Engineer: The target is interleukin-1 receptor type 2-like isoform X2 from Pelobates; the sequence shown may be one domain of it.
Target sequence: MPFISRAPAQPALNKLPAILKPENCTIFTKEGGNFTINCTAESTWRDFNLVYWLANNNFIENEFPDGRVSEGPEKINQTQNVYTVQKSLIFSPTKQEDFNTNFTCVIQDPAGVDVKHIILKKEPAAAKV
Starting binder sequence: DEEIIKKLEKILESFKEGAKIMKKAPKSKREKFLKDLKYNENELQEAAKIYKDEKYSNLAEQYKELIEELQ

Co-folded model of the target and the binder:
């Protein structure tokens, strides 16, 4: 049977991809520090899944061409019929402008799309003790 | 047969939506996406030969068009 029959649309097209982490949330961090956000998503498709980060709906490489904010390597693990894909967003370092930016992790596969939005906020002034 | 074609059409629609996004993507992401498109085009062309069915070649042609748009 050919691919269309052999590896047909693979698992059911009604099994949507999902981002497990992060949830839509605000993350507190310090300006000027190194910081990493991990996006962990699931797909039933070994191939044809895409996991990537956006900043204000632009690809990270386009928004940050100097590489200060970048994506880490893709990590894929499998449990039975489910593939977990991890893609990190790396700040080296954070800057003031990042706290006005909407960061989005996206997973898409032939069944659909899931997104999670992250806003960075500066940590409250911590008690010195 | 018709169920298979319907599924393949849904997959193609997903790639059409992905192509709109990938036009703006950095080269490495766009190249990965193109590799997936080329794989599907080739598989549909082979299916058309095996099953002698123009529906498969029509789908392959749509993938070819997406590839040309992104290259």
């Amino acid at each position: 049977m050919p691919f269309i029959s052999r590896a047909p649309a693979q698992p059911a097209l009604n099994k949507l991809p999902a981002i497990l982490k992060p949830e839509n949330c605000t993350i507190f961090t310090k300006e000027g520090g190194n910081f990493t956000i991990n996006c962990t998503a699931e797909s039933t498709w070994r191939d044809f899944n895409l996991v990537y980060w956006l900043a204000n709906n632009n690809f990270i490489e386009n928004e940050f061409p100097d590489g200060r904010v970048s994506e880490g390597p893709e990590k894929i693990n499998q449990t039975q019929n489910v593939y977990t894909v991890q893609k990190s967003l790396i700040f080296s370092p954070t800057k003031q402008e990042d706290f006005n930016t909407n960061f989005t992790c996206v997973i898409q596969d032939p069944a659909g799309v899931d997104v999670k939005h992250i806003i960075l906020k500066k940590e409250p002034a911590a008690a010195k003790v | 047969d018709e169920e298979i074609i319907k599924k393949l059409e849904k997959i193609l629609e997903s790639f059409k939506e992905g192509a709109k996004i990938m036009k703006k993507a950095p080269k490495s992401k766009r190249e990965k996406f193109l590799k997936d498109l080329k794989y599907n085009e080739n598989e549909l062309q082979e299916a058309a030969k095996i099953y002698k069915d123009e529906k498969y070649s029509n789908l392959a042609e749509q993938y070819k068009e997406l590839i040309e748009e992104l290259q």

Analyst: The structures are computed models, and every change in binding reported here is a prediction, not a measurement.

Engineer: The first trial is K10R, in the binder's first helix. Does it make the binder–target association less stable?

Analyst: No, predicted stability is about the same, so the starting design stays the reference. K10 only grazes the target's L13 and P110. R10 lies against L13 and hydrogen-bonds to its backbone. The substitution keeps the positive charge, which may be why so little changes, though the added contacts might have suggested a gain.

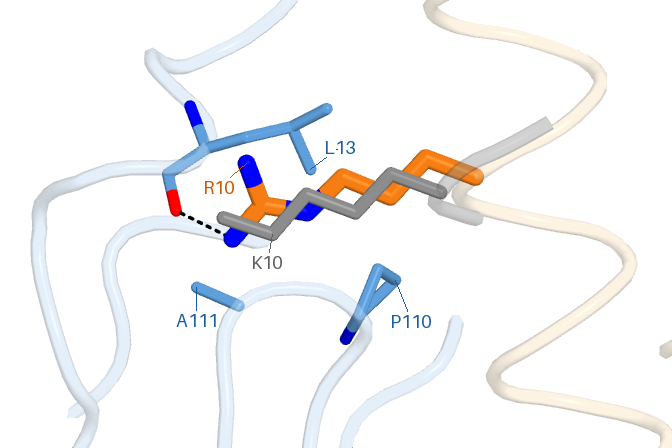
Close-up of K10R, with the old side chain in gray, the new one in orange and target residues L13, P110 and A111 in blue. Here and below, any dashes link polar atoms that lie close in one sampled model; the discussion ignores those that don't recur across predictions.

Engineer: Next is S14Y, one helical turn further along. Should I expect it to boost binding?

Analyst: Yes, a large boost is predicted, and Y14 enters the reference. S14 touches P110 and hydrogen-bonds to the backbone of D109. Y14 instead covers F48, N49, L50, Q108, D109 and P110, and its side chain hydrogen-bonds to the backbone of N49. The likely reason is size: a broad aromatic ring fills space that serine leaves empty.

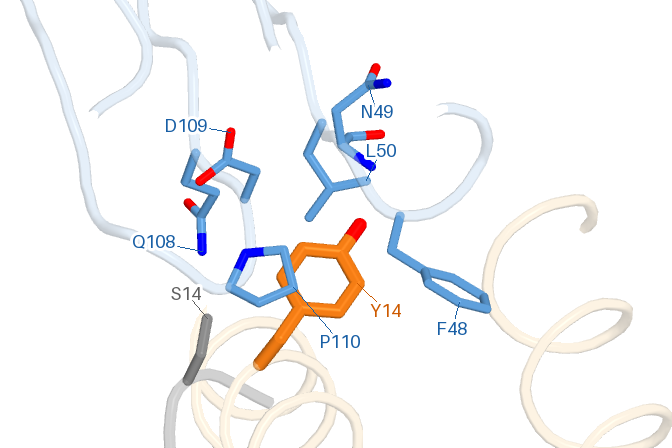
Close-up of S14Y with target residues F48, N49, L50, Q108, D109 and P110.

Engineer: The third trial joins K10E/Y14I/I21E in helix 1 with A25M in the loop between the helices. Does it leave binding intact?

Analyst: No, it is predicted to impair binding badly, and the reference stands. K10 now rests on L13, W45 and P110 and hydrogen-bonds to N14; E10 holds none of that. I14 keeps only P110 from the tyrosine's wide contact. E21 loses Y52 and F59, while M25 keeps F59 and adds Y52. The binder also shifts. Lost contact at 10, 14 and 21 probably outweighs the gain at 25, but the trial cannot divide the blame.

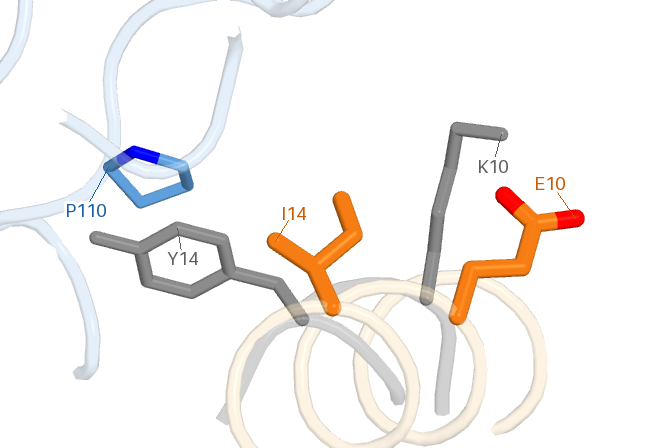
Close-up of Y14I and K10E with target residue P110, the old binder laid onto the new pose.

Engineer: Then L8W/K10V in helix 1, A25W in the loop and K29N early in helix 2. Does this make the association less stable?

Analyst: Yes, much less stable by prediction, so nothing is carried forward. W8 loses the target's F3 and I4, and V10 keeps only a light touch on P110. W25 gains Y52 beside F59. K29 has salt bridges to E61 and E71; N29 retains just a hydrogen bond to E61. Asparagine has no charge to pair with those acids, a plausible part of the loss, though four substitutions and a shifted pose are tangled together.

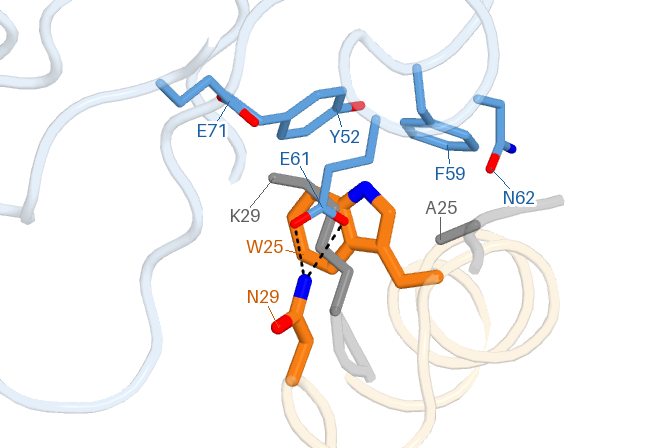
Close-up of K29N and A25W with target residues Y52, F59, E61, N62 and E71.

Engineer: The next trial is E3M/F15V in helix 1, P26R in the loop and E43A in helix 2. Should I expect a boost?

Analyst: No, expect a decline: binding is predicted to be worse, and the reference is unchanged. Position 3 has no steady contact before or after, and V15 still meets F48. R26 keeps E61 but gives up F59, while A43 loses P2 and F3. Shorter reach at 43 may contribute, but the pose moves and no single substitution can be blamed.

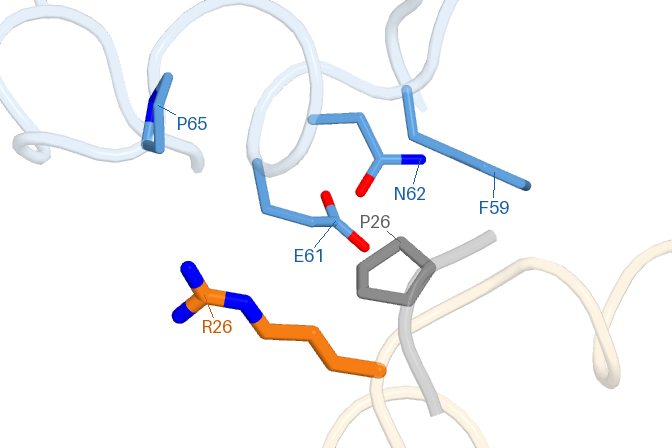
Close-up of P26R with target residues F59, E61, N62 and P65.

Engineer: G18E comes alone, in helix 1. Does it leave binding intact?

Analyst: No, it is predicted to impair binding severely, and G18 stays in the reference. That is surprising from the contacts: G18 merely brushes L50 and Q108, whereas E18 packs against L50 and hydrogen-bonds to Q108. Nearby, Y14 trades its bond to the N49 backbone for one to the F48 backbone, and K29 no longer packs on E61. These changes don't clearly explain so large a loss.

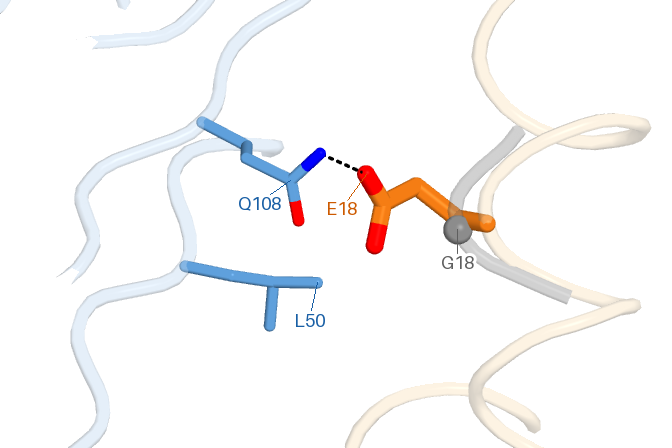
Close-up of G18E with target residues L50 and Q108.

Engineer: Now K6E/K10M/M22F, all in helix 1. Does this make the association less stable?

Analyst: No, the association is predicted to become more stable, and all three substitutions join the reference. K6 has no steady contact; E6 reaches L13. M10 keeps the lysine's packing on L13, W45 and P110 without its hydrogen bond to N14. F22 adds Y52 and F59 to the L50 contact that M22 has. Greasier side chains probably suit these surfaces, but the trial doesn't show which substitution matters.

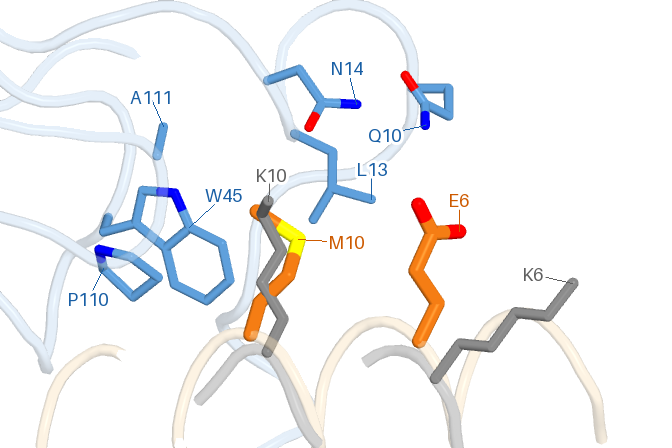
Close-up of K10M and K6E with target residues Q10, L13, N14, W45, P110 and A111.

Engineer: What about E6K/M10E/F22I in helix 1 with N42K in helix 2? Should I expect a boost?

Analyst: No, a large decline is predicted, and the reference keeps E6, M10 and F22. K6 loses L13, E10 only skims L13 and P110, and I22 retains a faint touch on F59. Position 42 makes no steady contact either way. A charged glutamate is likely a poor match for the mostly nonpolar patch under M10, though the substitutions cannot be separated.

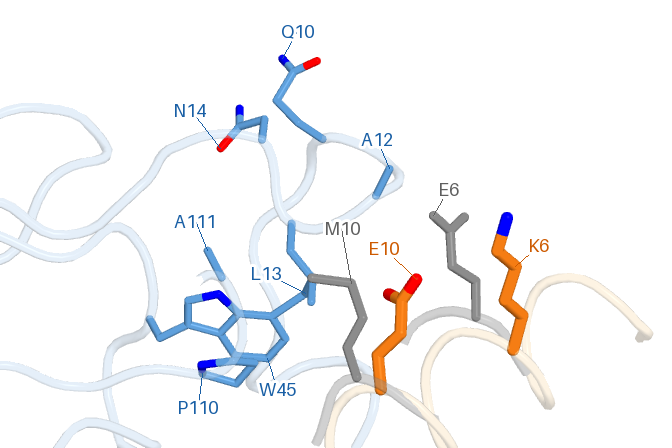
Close-up of M10E and E6K with target residues Q10, A12, L13, N14, W45, P110 and A111.

Engineer: The next trial is I4L/L8S/A19L in helix 1 and A25Y in the loop. Does it leave binding intact?

Analyst: Yes, and it is predicted to improve it; all four substitutions are carried forward. S8 gives up the leucine's contacts with target residues M1, F3 and I4, and positions 4 and 19 end with no steady contact. A25 touches F59, while Y25 packs on both L50 and F59 and hydrogen-bonds to Q108. Tyrosine's aromatic ring and hydroxyl may account for some of the gain, but the pose shifts too.

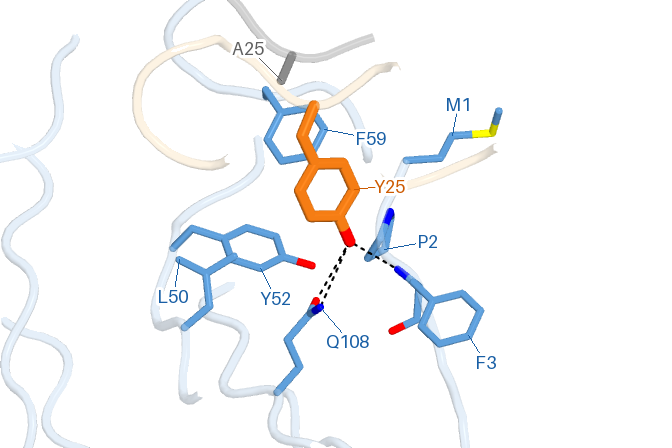
Close-up of A25Y with target residues M1, P2, F3, L50, Y52, F59 and Q108.

Engineer: Then E3Y/G18A/I21L in helix 1 and K29E in helix 2. Does this make the association less stable?

Analyst: Yes, far less stable by prediction, and the reference holds. Y3 gains Q10, P11 and L13, and L21 gains Y52 and F59; A18 barely meets Q108. But E29 loses packing on L50, Y52 and F59 and both salt bridges. Its negative charge should be repelled by E61 and E71, a likely contributor. The pose also shifts, and Y14 and Y25 lose their hydrogen bonds to Q108.

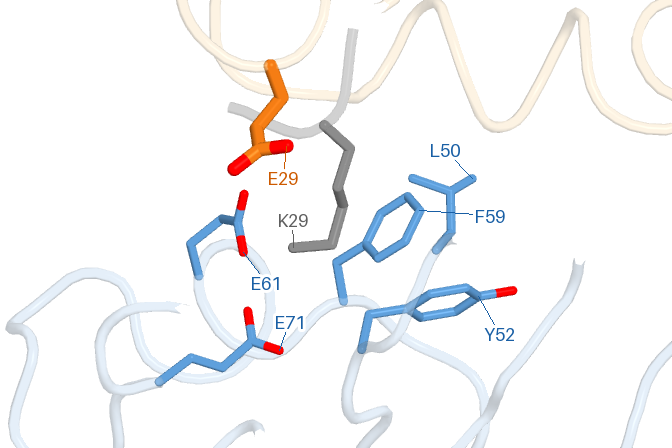
Close-up of K29E with target residues L50, Y52, F59, E61 and E71.

Engineer: K20E reverses a charge in helix 1. Should I expect a boost?

Analyst: No, expect no change; the reference stays as it is. Neither K20 nor E20 has a steady contact with the target, which probably explains the indifference.

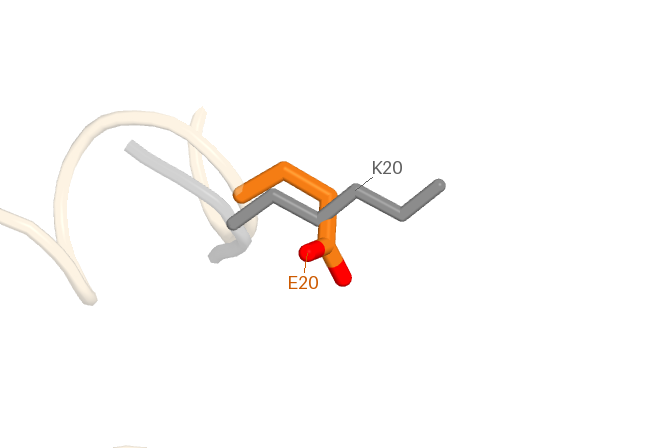
Close-up of K20E, with no target residue close enough to be drawn.

Engineer: Next, I21V in helix 1 with K29R/L37M in helix 2. Does it leave binding intact?

Analyst: No, it is predicted to impair binding badly, so none of it is kept. V21 has no steady contact, like I21, and M37 still packs on F48. R29 retains the salt bridges to E61 and E71 but loses L50 and Y52. Charge alone may therefore not be enough at 29, although the shifted pose and the companion substitutions leave that uncertain.

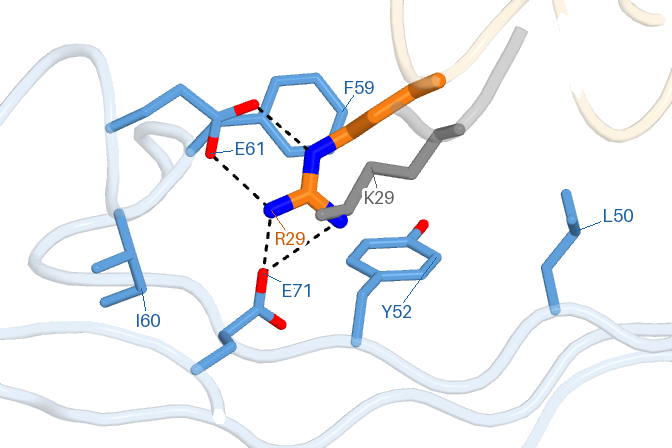
Close-up of K29R with target residues L50, Y52, F59, I60, E61 and E71.

Engineer: Now E6D in helix 1 with K32D/L37F/E43K in helix 2. Does this make the association less stable?

Analyst: Yes, much less stable by prediction, and the reference is unchanged. K32 forms a salt bridge with E74 and hydrogen-bonds to N49, including its backbone; D32 keeps none of these. Placing a negative charge near E74 is a likely cost. F37 still packs on F48, while D6 and K43 lose only faint contacts. The combination prevents a firm assignment.

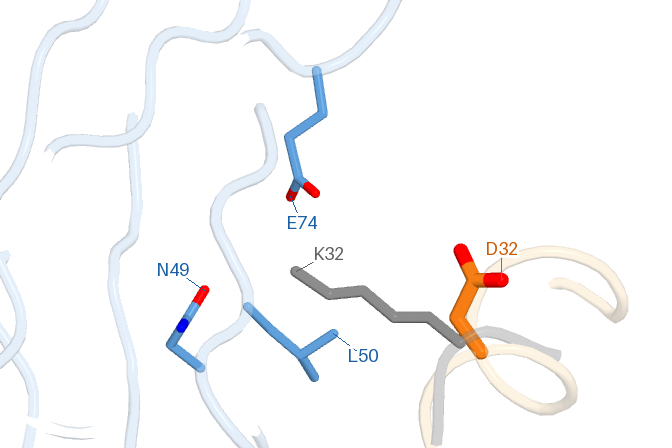
Close-up of K32D with target residues N49, L50 and E74.

Engineer: E6W is tried alone in helix 1. Should I expect a boost?

Analyst: No, no real change is predicted, and E6 remains in the reference. E6 scarcely meets Q10, whereas W6 packs on L13. Meanwhile M10 loses its own L13 contact, so the bulky ring may simply replace one contact with another.

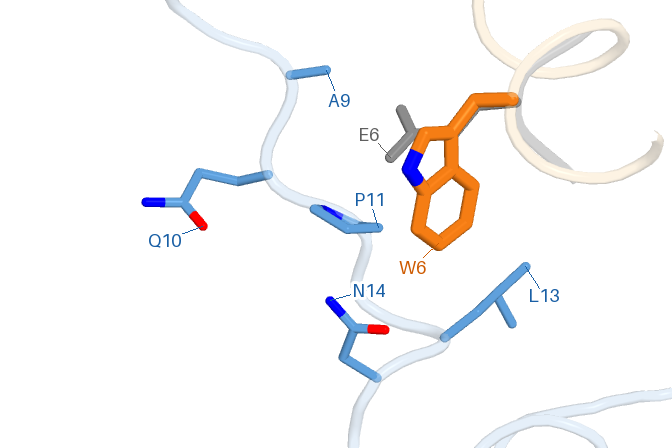
Close-up of E6W with target residues A9, Q10, P11, L13 and N14.

Engineer: How about E13D/F15L/E17K, again in helix 1? Does it leave binding intact?

Analyst: Yes, essentially untouched by prediction, and the reference stays put. L15 packs on F48 as F15 does, and positions 13 and 17 have no steady contact before or after. Leucine is probably nonpolar and large enough to do the job here.

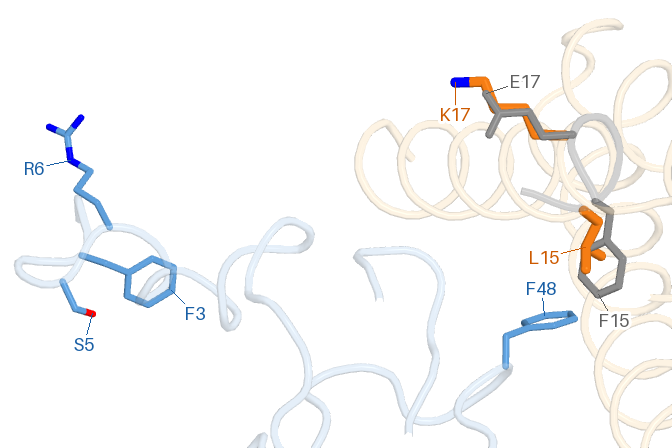
Close-up of F15L and E17K with target residues F3, S5, R6 and F48.

Engineer: And I11V, between M10 and Y14 in helix 1? Does it make the association less stable?

Analyst: No, predicted stability is about the same, and I11 stays. Both side chains pack on W45 and F48, so the small trim in size seems to cost little.

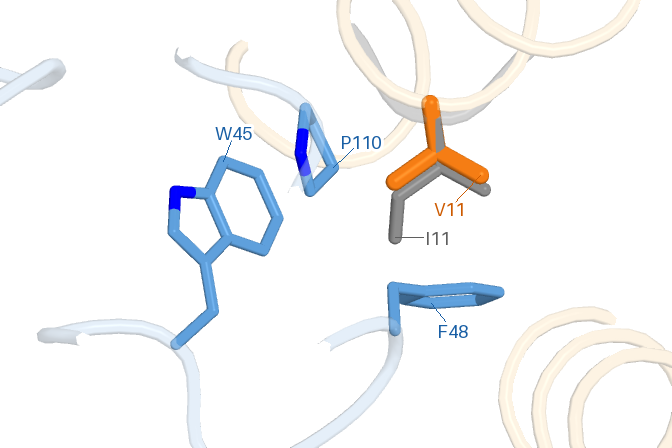
Close-up of I11V with target residues W45, F48 and P110.

Engineer: Which design finishes best, then?

Analyst: The one formed by the A25Y combination. It carries I4L/K6E/L8S/K10M/S14Y/A19L/M22F/A25Y and is predicted to bind far better than the start.
Final binder sequence: DEELIEKSEMILEYFKEGLKIFKKYPKSKREKFLKDLKYNENELQEAAKIYKDEKYSNLAEQYKELIEELQ

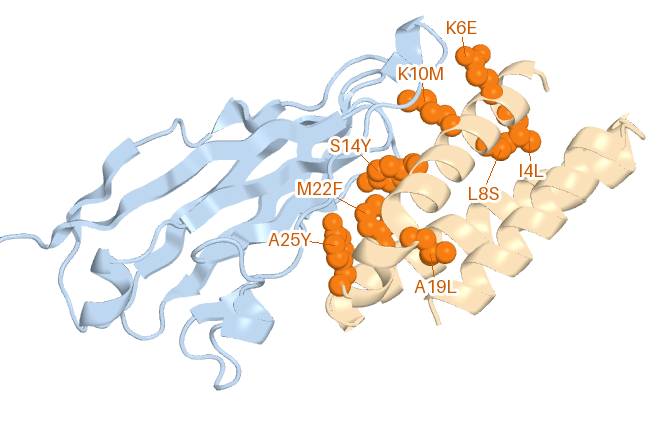
The whole final complex, with the target in pale blue, the binder in pale orange and the side chains that differ from the start as orange spheres.

Engineer: What does this target want from a binder?

Analyst: The predictions favor a broad aromatic at 14, where S14Y alone brings a large gain. They also favor designs with tyrosine at 25, near L50, F59 and Q108, and phenylalanine at 22, near L50, Y52 and F59, though both arrive in combinations. At 10, methionine suits L13 and W45; arginine matches lysine in the starting design, while glutamate appears only in losing combinations. Positions 11 and 15 need nonpolar side chains against W45 and F48, with some freedom in shape.

On helix 2, keep lysine at 29 and 32, facing the acids E61, E71 and E74. Asparagine, glutamate and arginine at 29, and aspartate at 32, all fall in losing combinations, so the case is suggestive rather than isolated. Avoid acidic side chains there, and avoid glutamate at 18, which is predicted to be costly by itself for reasons the contacts leave open. Position 20 tolerates a charge reversal, so effort is better spent elsewhere.